Student: The target is a DUF2693 domain-containing protein, with this sequence: MNHFNQGIFEVNIMEKIDMTYQEIVDTLREGVVNLSFTKVKDGAVREMRATLVSDQIPSEKMPKTDSNANLEKNQLAVRVFDLDVQDWRSFRVDSLLTFNAV
The starting design is a nanobody, numbered straight along the chain shown: QVQLQESGGGLVQAGGSLRLSCTVSGRISTVLILGWFRQAAGKGREFVAAMSWKSDRTYHTDSVKGRFTISKDSAKNTMYLQMNSLKPEDTAVYYCAHSNSLFGVGLPEMYDNWGQGTQVTVSS

Backbone model:
């Protein structure tokens, strides 16, 4: 029954790798990321230049508290500053398609 | 730019151990994943192990799991591959590489730059 060959971690290259929520958030807090994700509403792909670096966010748009404090409890979504539209957005972790530090 | 320099290769008898080092310099802030690949004569580069540079998460191919351990020393900007219980089939040129992506950790094409390689030869 349980003889299924688990074998092939080295061929697990076509699947999403096991990213942690903390890796995503820490990278955004250290710099700019080019990322893409599928939107929940219509499934369309959105590309974003995103950051959580305070120096790159206008002071009048800075929230009073950490934008991700409550989201870290269930780790389903990340709230980020979109540098192109100059406003905050969120994306679901399970909707990420690409994530590249800049 | 990110620069990588491997060291620690050599000749060792089967059952022996070696520790490889990969020193990272340059624009380290864009490095999300560091990986080890190997290339045996006449073959393509194959994934060995990788780790997240910003966390302690590690990845190993099945054939080396339990024998090879990947680790880092952040103060020295150095990644290590401790290779124990070496077998003749581990003979290869070993390369370190870095990636700015959290996807495709076992895919050579997802890595941005590569070191020059270090030869590991395991004799019977």
């Amino acid at each position: 029954m349980n003889h299924f060959n688990q074998g092939i971690f080295e061929v697990n290259i076509m699947e999403k790798i096991d990213m942690t929520y903390q890796e995503i958030v820490d990278t955004l807090r250290e710099g700019v990321v080019n990322l893409s994700f599928t939107k929940v509403k219509d499934g369309a792909v959105r590309e974003m230049r995103a950051t959580l670096v305070s120096d790159q966010i206008p002071s009048e748009k800075m929230p009073k508290t950490d934008s991700n404090a409550n989201l870290e409890k269930n780790q389903l979504a990340v709230r980020v500053f979109d540098l192109d539209v100059q406003d905050w957005r969120s994306f679901r972790v399970d909707s990420l398609l690409t994530f590249n530090a800049v | 730019q990110v620069q990588l320099q491997e060291s620690g290769g050599g000749l060792v008898q089967a059952g022996g151990s070696l520790r490889l080092s990969c020193t990272v310099s340059g624009r380290i802030s864009t490095v999300l994943i560091l990986g080890w690949f190997r290339q045996a004569a006449g073959k393509g580069r194959e994934f060995v192990a990788a780790m997240s540079w910003k966390s302690d998460r590690t990845y190993h191919t099945d054939s080396v799991k339990g024998r090879f351990t990947i680790s880092k020393d952040s103060a020295k900007n150095t990644m290590y591959l401790q290779m124990n219980s070496l077998k003749p089939e581990d003979t290869a040129v070993y390369y370190c590489a870095h990636s700015n992506s959290l996807f495709g950790v076992g895919l050579p094409e997802m890595y941005d730059n590569w070191g020059q390689g270090t030869q590991v030869t395991v004799s019977s």
Every structure and every ranking discussed here comes from computation, not from a measurement of binding.

Student: The first candidate combines three mutations in CDR3: N100D, L102M and L107V. What do the old residues do?

Tutor: The binder's Asn100 pairs with the target's Ala101 backbone to backbone, and its side chain also hydrogen-bonds to that backbone. Leu102 packs on the target's Met19 and Phe99 and shares a backbone pairing with Phe99. Leu107 only grazes Ile13. Together, the mutations are predicted to impair binding, so the starting design remains the running best. The model settles on no reliable placement, so there are no new contacts to read and no way to say which mutation matters.

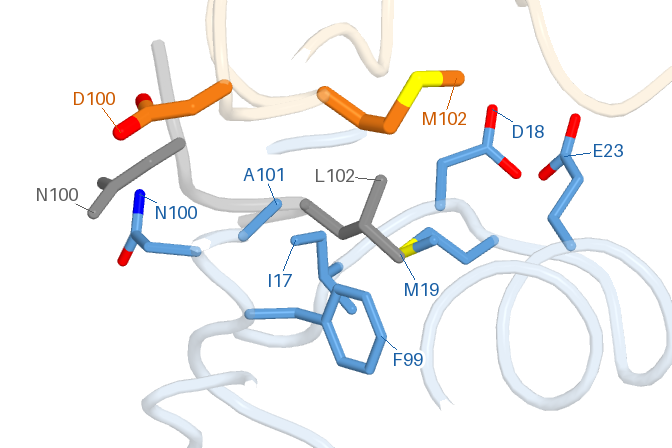
N100D and L102M in close-up, with the old side chains gray, the new ones orange, and the target's Asp18, Met19, Phe99 and Ala101 among the residues in blue. Each close-up shows one of several predicted models, with close polar atoms joined by dashes; the discussion ignores those that don't recur across predictions.

Student: Next is S101R, also in CDR3. Does the old serine matter much?

Tutor: Ser101 makes only slight contact with the target's Phe99 and Asn100. Even so, S101R is predicted to impair binding, and it is not carried forward. The arginine has no dependable modelled position. A plausible reason is that it brings bulk and charge to a spot where these two neighbours offer no opposite charge.

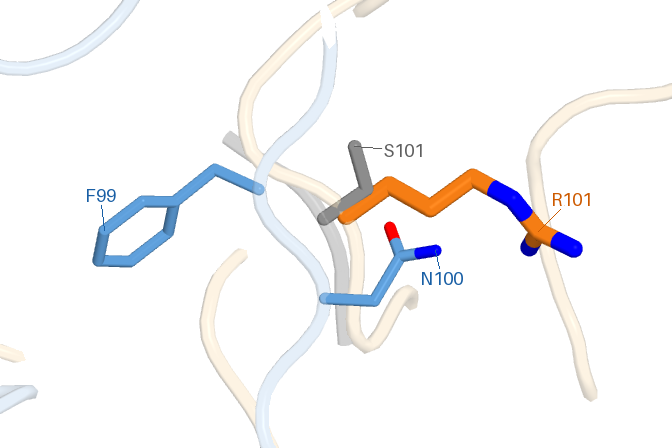
S101R in close-up, with the target's Phe99 and Asn100.

Student: Now L32M, in CDR1. One greasy side chain replaces another.

Tutor: Leu32 packs on the target's Thr27, Phe99 and Ala101. Replacing it with methionine is predicted to impair binding, and the running best is unchanged. Since the model gives no trustworthy pose, the contacts cannot explain why.

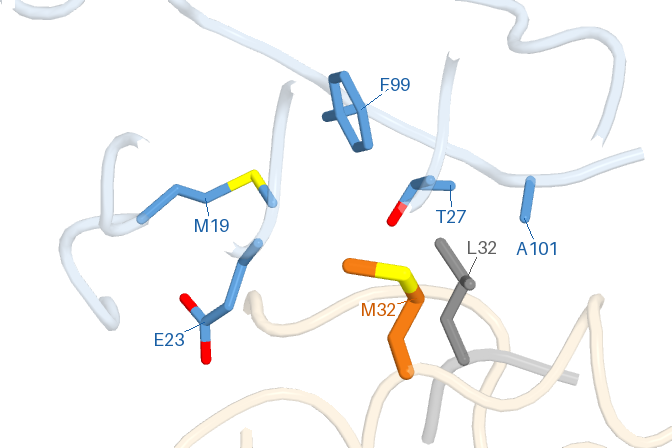
L32M in close-up, with the target's Met19, Thr27, Phe99 and Ala101 among the residues drawn.

Student: And L32I, at the same position and with the same three contacts at stake?

Tutor: Isoleucine is also predicted to impair binding, so Leu32 stays. Again no placement is reliable. Leucine, isoleucine and methionine are all hydrophobic, so the likely inference is that side-chain shape matters here as well as greasiness.

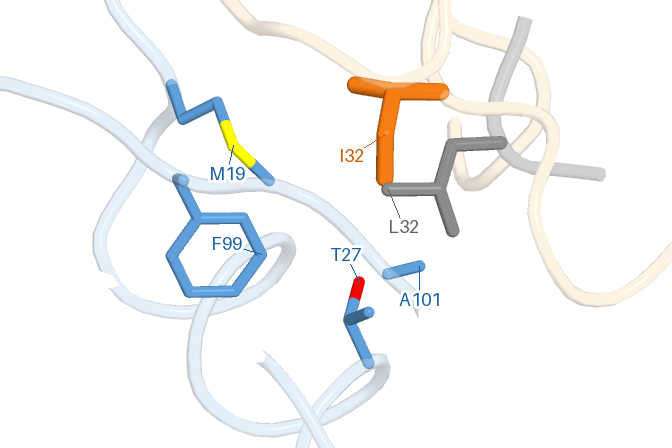
L32I in close-up, with the target's Met19, Thr27, Phe99 and Ala101.

Student: L102G removes a whole side chain from CDR3. Leu102 packs on the target's Met19 and Phe99, so what happens without it?

Tutor: L102G is predicted to improve binding by a large margin, and it becomes the running best. Gly102 keeps the backbone pairing with Phe99 and adds one with Asp18. The whole pose shifts: the binder's Leu32 now also reaches Met19, Phe103 reaches Glu15, and the backbone of Gly104 hydrogen-bonds to Asp18. Perhaps losing the side chain's bulk lets the loop settle closer to the target.

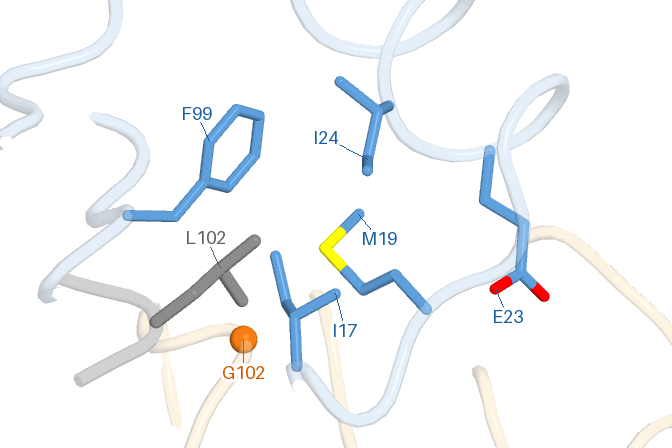
L102G in close-up, with the target's Met19, Glu23 and Phe99 among the residues drawn.

Student: On that new background comes R57E, in CDR2. What is Arg57 doing?

Tutor: Its side chain hydrogen-bonds to the backbone of the target's Asp18, packs on Met19 and Thr20, and forms a salt bridge with Glu23. R57E is predicted to impair binding severely, so it is dropped. No confident position emerges for the glutamate. The probable cause is charge: a negative side chain now faces the acidic Glu23 and Asp18.

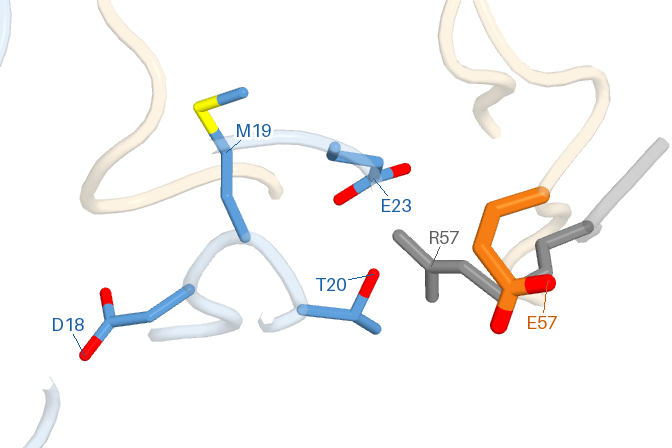
R57E in close-up, with the target's Asp18, Met19, Thr20 and Glu23.

Student: N100T now tests position 100 alone. In the running best, Asn100 pairs with the target's Ala101 through the backbone.

Tutor: N100T is predicted to leave binding about the same, so the running best keeps its asparagine. Thr100 makes the same backbone pairing with Ala101. That contact does not depend directly on the side chain, which probably explains why another small polar residue is tolerated.

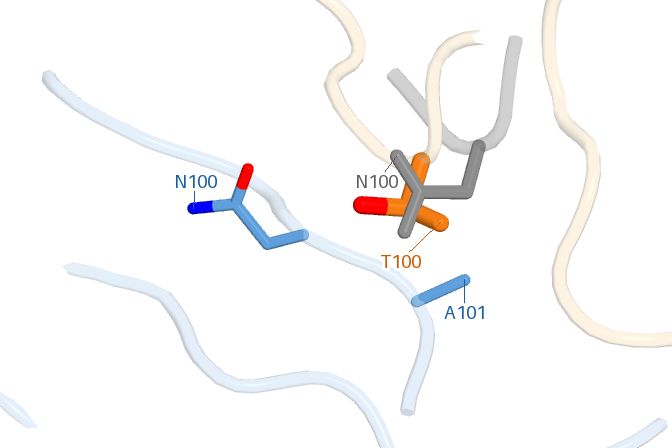
N100T in close-up, with the target's Asn100 and Ala101.

Student: F103K puts a charge where CDR3 has an aromatic ring. How much does Phe103 touch?

Tutor: A great deal: the target's Glu15, Lys16, Ile17, Leu96, Leu97, Thr98 and Phe99. Yet F103K is predicted to make little difference, and the running best stands. Lys103 still packs on Lys16 and Ile17, and its side chain hydrogen-bonds to the backbone of Leu97. The pose also shifts. Asp18 gains a salt bridge from the binder's Arg57 and a hydrogen bond from Tyr59, but loses backbone hydrogen bonds from Gly104 and Val105. These gains and losses may roughly cancel.

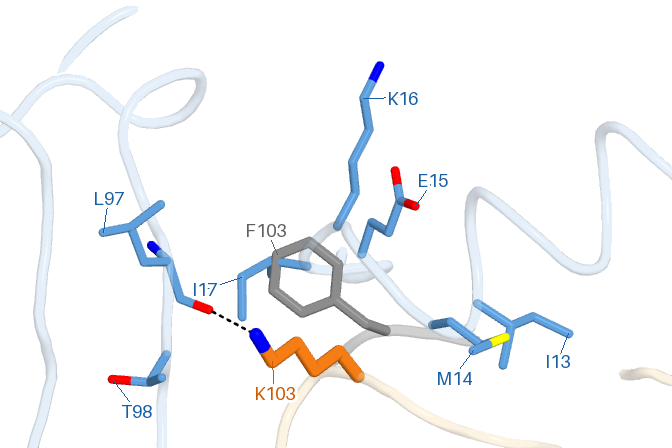
F103K in close-up, with the target's Lys16, Ile17, Leu97 and Thr98 among the residues drawn.

Student: The next candidate carries L32A in CDR1, S52N in CDR2 and F103L in CDR3.

Tutor: Leu32 packs on the target's Met19, Thr27, Phe99 and Ala101, Ser52 hydrogen-bonds to Glu23, and Phe103 has the broad contacts just described. The trio is predicted to impair binding severely, and none of it is kept. No pose is reliable. Two of the mutations shrink hydrophobic side chains, so lost packing is a fair suspicion, but the blame cannot be divided among the three.

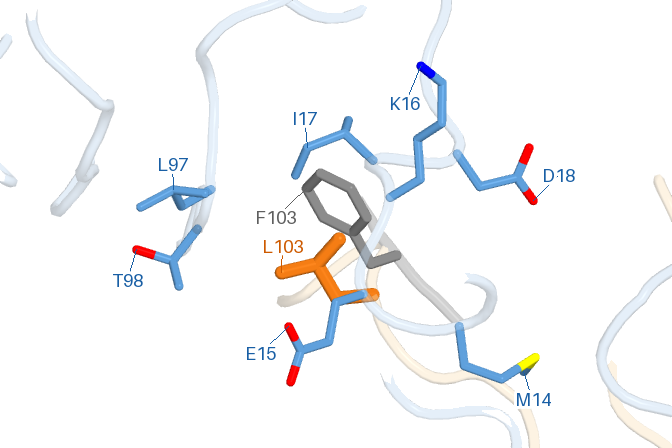
F103L in close-up, with the target's Lys16, Ile17, Leu97 and Thr98 among the residues drawn.

Student: Another triple: S55T in CDR2, with G102D and E109T in CDR3.

Tutor: Ser55 hydrogen-bonds to and packs on the target's Glu23. Gly102 pairs through its backbone with Asp18 and Phe99, while Glu109 has no steady contact. This candidate, too, is predicted to impair binding by a wide margin, so the running best is untouched. The model finds no dependable arrangement. An aspartate at 102 could repel the target's Asp18, but nothing here separates its effect from the others.

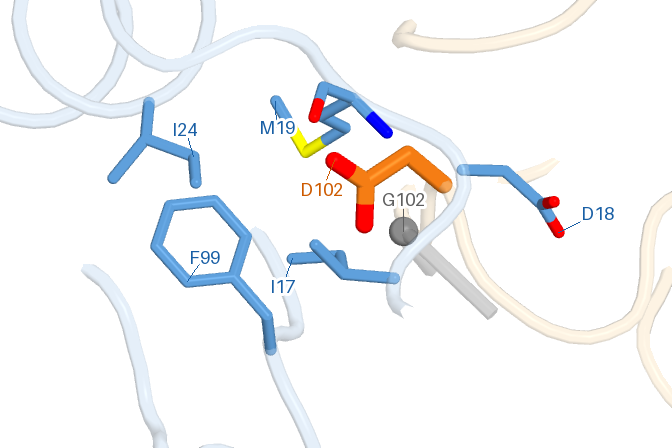
G102D in close-up, laid onto the earlier design's pose, with the target's Asp18, Met19 and Phe99 among the residues drawn.

Student: W53R, in CDR2, comes next. Is Trp53 giving anything up?

Tutor: No steady contact with the target, at least. W53R is predicted to improve binding, and it joins L102G in the running best. Arg53 forms a salt bridge with the target's Glu30, and the neighbouring Lys54 of the binder now packs on Asp26 as well. The likely benefit is opposite charge: a residue that was idle now meets an acidic one.

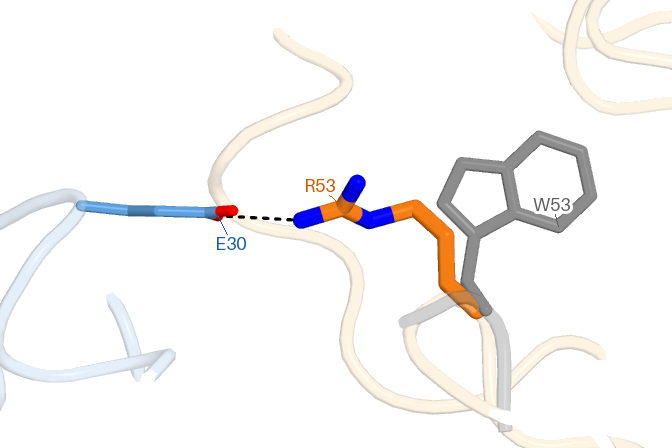
W53R in close-up, with the target's Glu30.

Student: Back to position 57 with R57N, which is polar but uncharged. Arg57 still bonds to the backbone of Asp18, packs on Thr20 and bridges to Glu23.

Tutor: R57N is predicted to impair binding strongly, and arginine is retained. Asn57 merely brushes the target's Thr20 and Glu23. Elsewhere, the binder's Thr30 loses its packing on Ala101, and Lys54 loses Asp26. Asparagine is shorter and has no charge to offer Glu23, which probably accounts for much of the loss.

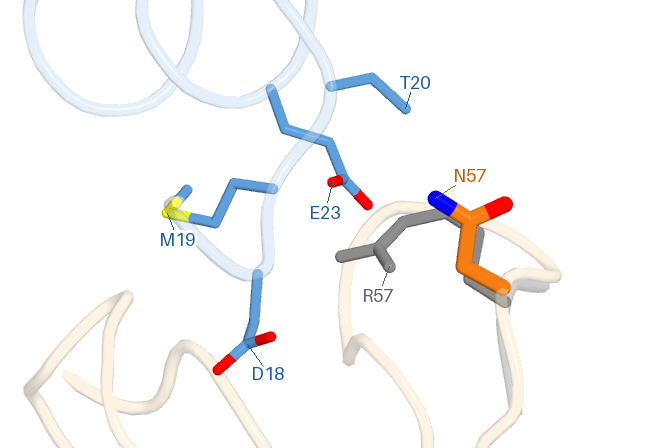
R57N in close-up, with the target's Asp18, Met19, Thr20 and Glu23.

Student: F103Y keeps the ring and adds a hydroxyl. Phe103 now packs on the target's Met14, Lys16, Ile17, Leu96, Leu97, Thr98 and Phe99.

Tutor: F103Y is predicted to impair binding, so phenylalanine stays. Tyr103 packs only on Ile17 and Thr98. Arg57 gains a salt bridge with Asp18, but Gly102 loses its backbone pairing there and Leu32 loses Met19. The reduced packing is the likeliest reason. Polarity alone is a poor explanation, because lysine is tolerated at this position on the earlier background.

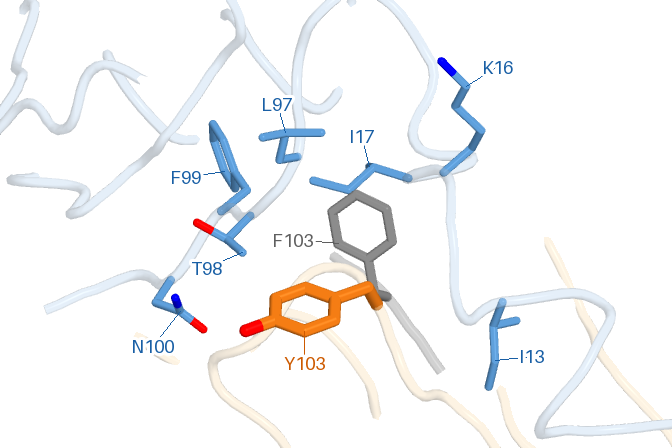
F103Y in close-up, with the target's Lys16, Ile17, Leu97, Thr98 and Phe99 among the residues drawn.

Student: This candidate has V31I and I33A in CDR1 and S52R in CDR2.

Tutor: Val31 and Ile33 have no steady contact with the target, while Ser52 hydrogen-bonds to Glu23. The combination is predicted to leave binding essentially unchanged, and it is not adopted. Arg52 forms a salt bridge with Asp18 and packs on Met19, but the bond to Glu23 goes, as does Thr30's packing on Ala101. One set of contacts may simply be traded for another.

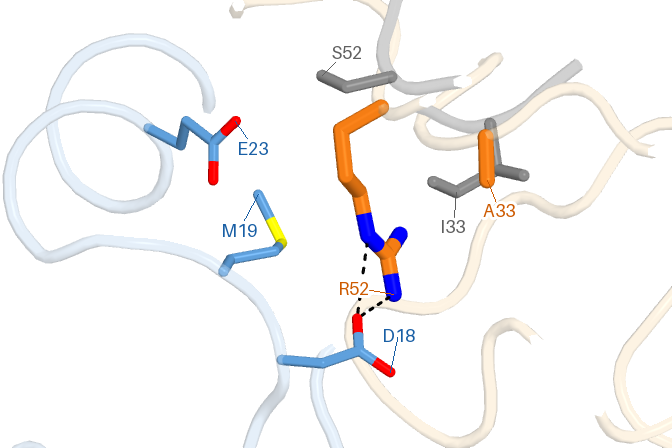
I33A and S52R in close-up, with the target's Asp18, Met19 and Glu23.

Student: Now K54L in CDR2, with G102L and M110I in CDR3.

Tutor: Lys54 packs on the target's Asp26 and Thr27 and bridges to Glu30. Gly102 has its backbone pairings with Asp18 and Phe99, and Met110 has no steady contact. Together the mutations are predicted to impair binding, so the running best holds. Leu54 keeps its packing but loses the salt bridge. Leu102 packs on Met19 but loses both backbone pairings, and Ser52 loses Glu23. Restoring bulk at 102 may disturb the loop, though the three effects cannot be separated.

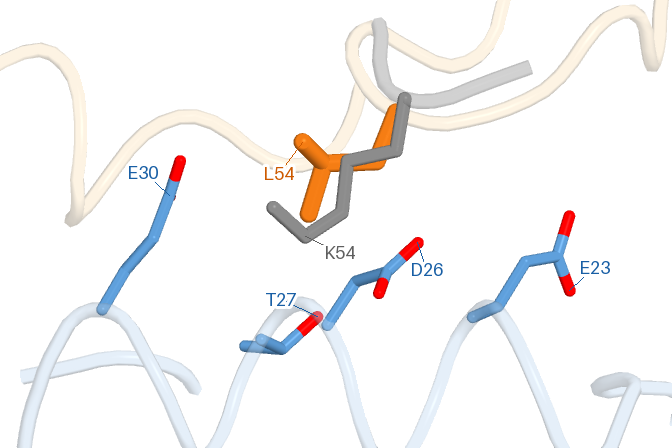
K54L in close-up, with the target's Glu23, Asp26, Thr27 and Glu30.

Student: N100W puts a large aromatic residue where Asn100 pairs with the target's Ala101.

Tutor: N100W is predicted to impair binding greatly, and asparagine remains. No credible pose appears. Threonine is tolerated here, so the likely problem is tryptophan's size.

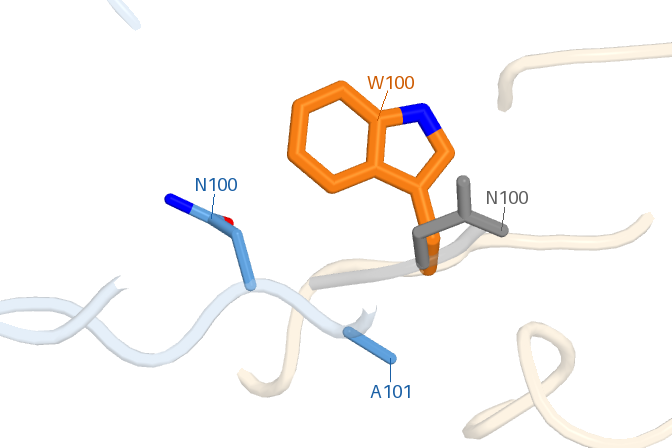
N100W in close-up, with the target's Asn100 and Ala101.

Student: R57K keeps the positive charge. Is charge enough to replace Arg57's contacts with Asp18, Thr20 and Glu23?

Tutor: Apparently not: R57K is predicted to impair binding severely, and it is rejected. Lys57 just touches the target's Asp18, and the salt bridge with Glu23 is gone. Arginine's larger charged group can make several hydrogen bonds at once, which lysine probably cannot match here.

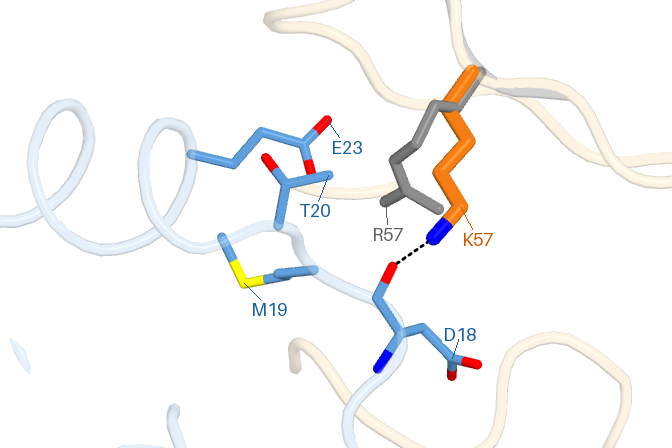
R57K in close-up, with the target's Asp18, Met19, Thr20 and Glu23.

Student: The next candidate combines I33A in CDR1, K54L in CDR2 and G106L in CDR3.

Tutor: Ile33 and Gly106 have no steady contact with the target. Lys54 packs on Asp26 and Thr27 and bridges to Glu30. This trio is predicted to improve binding, and all three mutations enter the running best. Leu54 keeps the packing without the salt bridge, while Ala33 and Leu106 still make no steady contact. Tyr59 loses a hydrogen bond to the backbone of Asp18. Arg53 still pairs with Glu30, which may make Lys54's charge dispensable, but no single mutation can claim the gain.

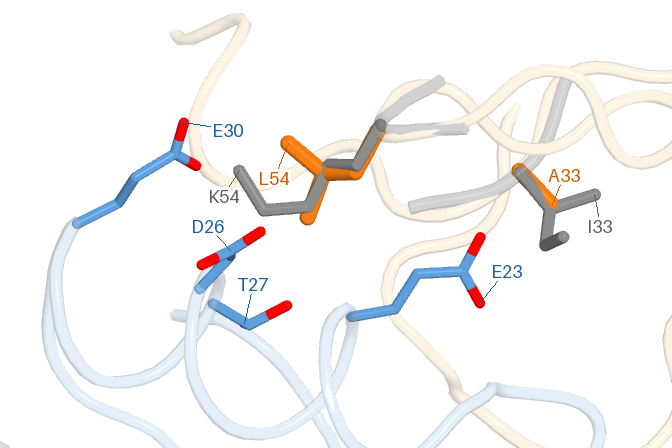
I33A and K54L in close-up, with the target's Glu23, Asp26, Thr27 and Glu30.

Student: So which design finishes on top?

Tutor: This last one. It carries I33A, W53R, K54L, L102G and G106L, and is predicted to bind far better than the starting design.
Final sequence: QVQLQESGGGLVQAGGSLRLSCTVSGRISTVLALGWFRQAAGKGREFVAAMSRLSDRTYHTDSVKGRFTISKDSAKNTMYLQMNSLKPEDTAVYYCAHSNSGFGVLLPEMYDNWGQGTQVTVSS

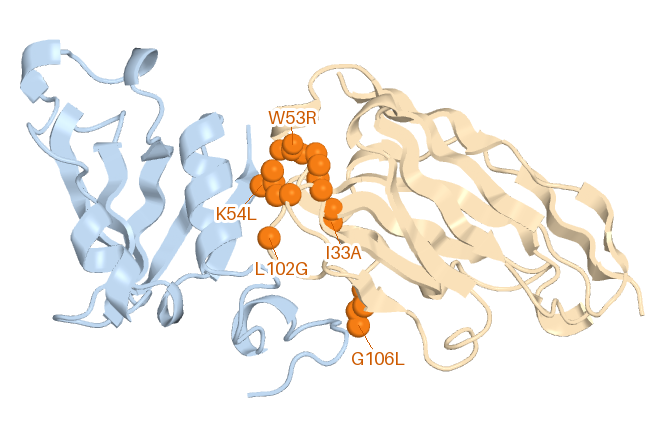
The whole final complex, with the target pale blue, the binder pale orange, and the side chains that differ from the start shown as orange spheres.

Student: What does this target want from a binder?

Tutor: The predictions favor arginine at 57 above all: glutamate, asparagine and lysine each fare far worse beside the target's Asp18 and Glu23. They also favor a positive charge at 53, facing Glu30. Ser52 and Ser55 both hydrogen-bond to Glu23, but their replacements are tested only in combinations, so their own importance is uncertain.

On the hydrophobic side, leucine suits 32, against Met19, Thr27, Phe99 and Ala101; methionine and isoleucine both do worse. Phenylalanine suits 103, where it packs broadly from Met14 to Phe99. Tyrosine does worse there, though lysine comes out about even. Leucine at 54 is compatible with the best design, but its own effect is never isolated.

In CDR3, glycine is favored at 102, where the backbone pairs with Asp18 and Phe99. Replacing leucine with it brings a large predicted gain, and the candidates that put aspartate or leucine there do worse, though always alongside other mutations. Position 100 accepts asparagine or threonine, but not tryptophan.

What to avoid, then, is negative charge near Asp18 and Glu23, bulk at 100, and arginine at 101. Contacts are only a partial guide, since several of the poorer candidates have no reliable pose to explain them.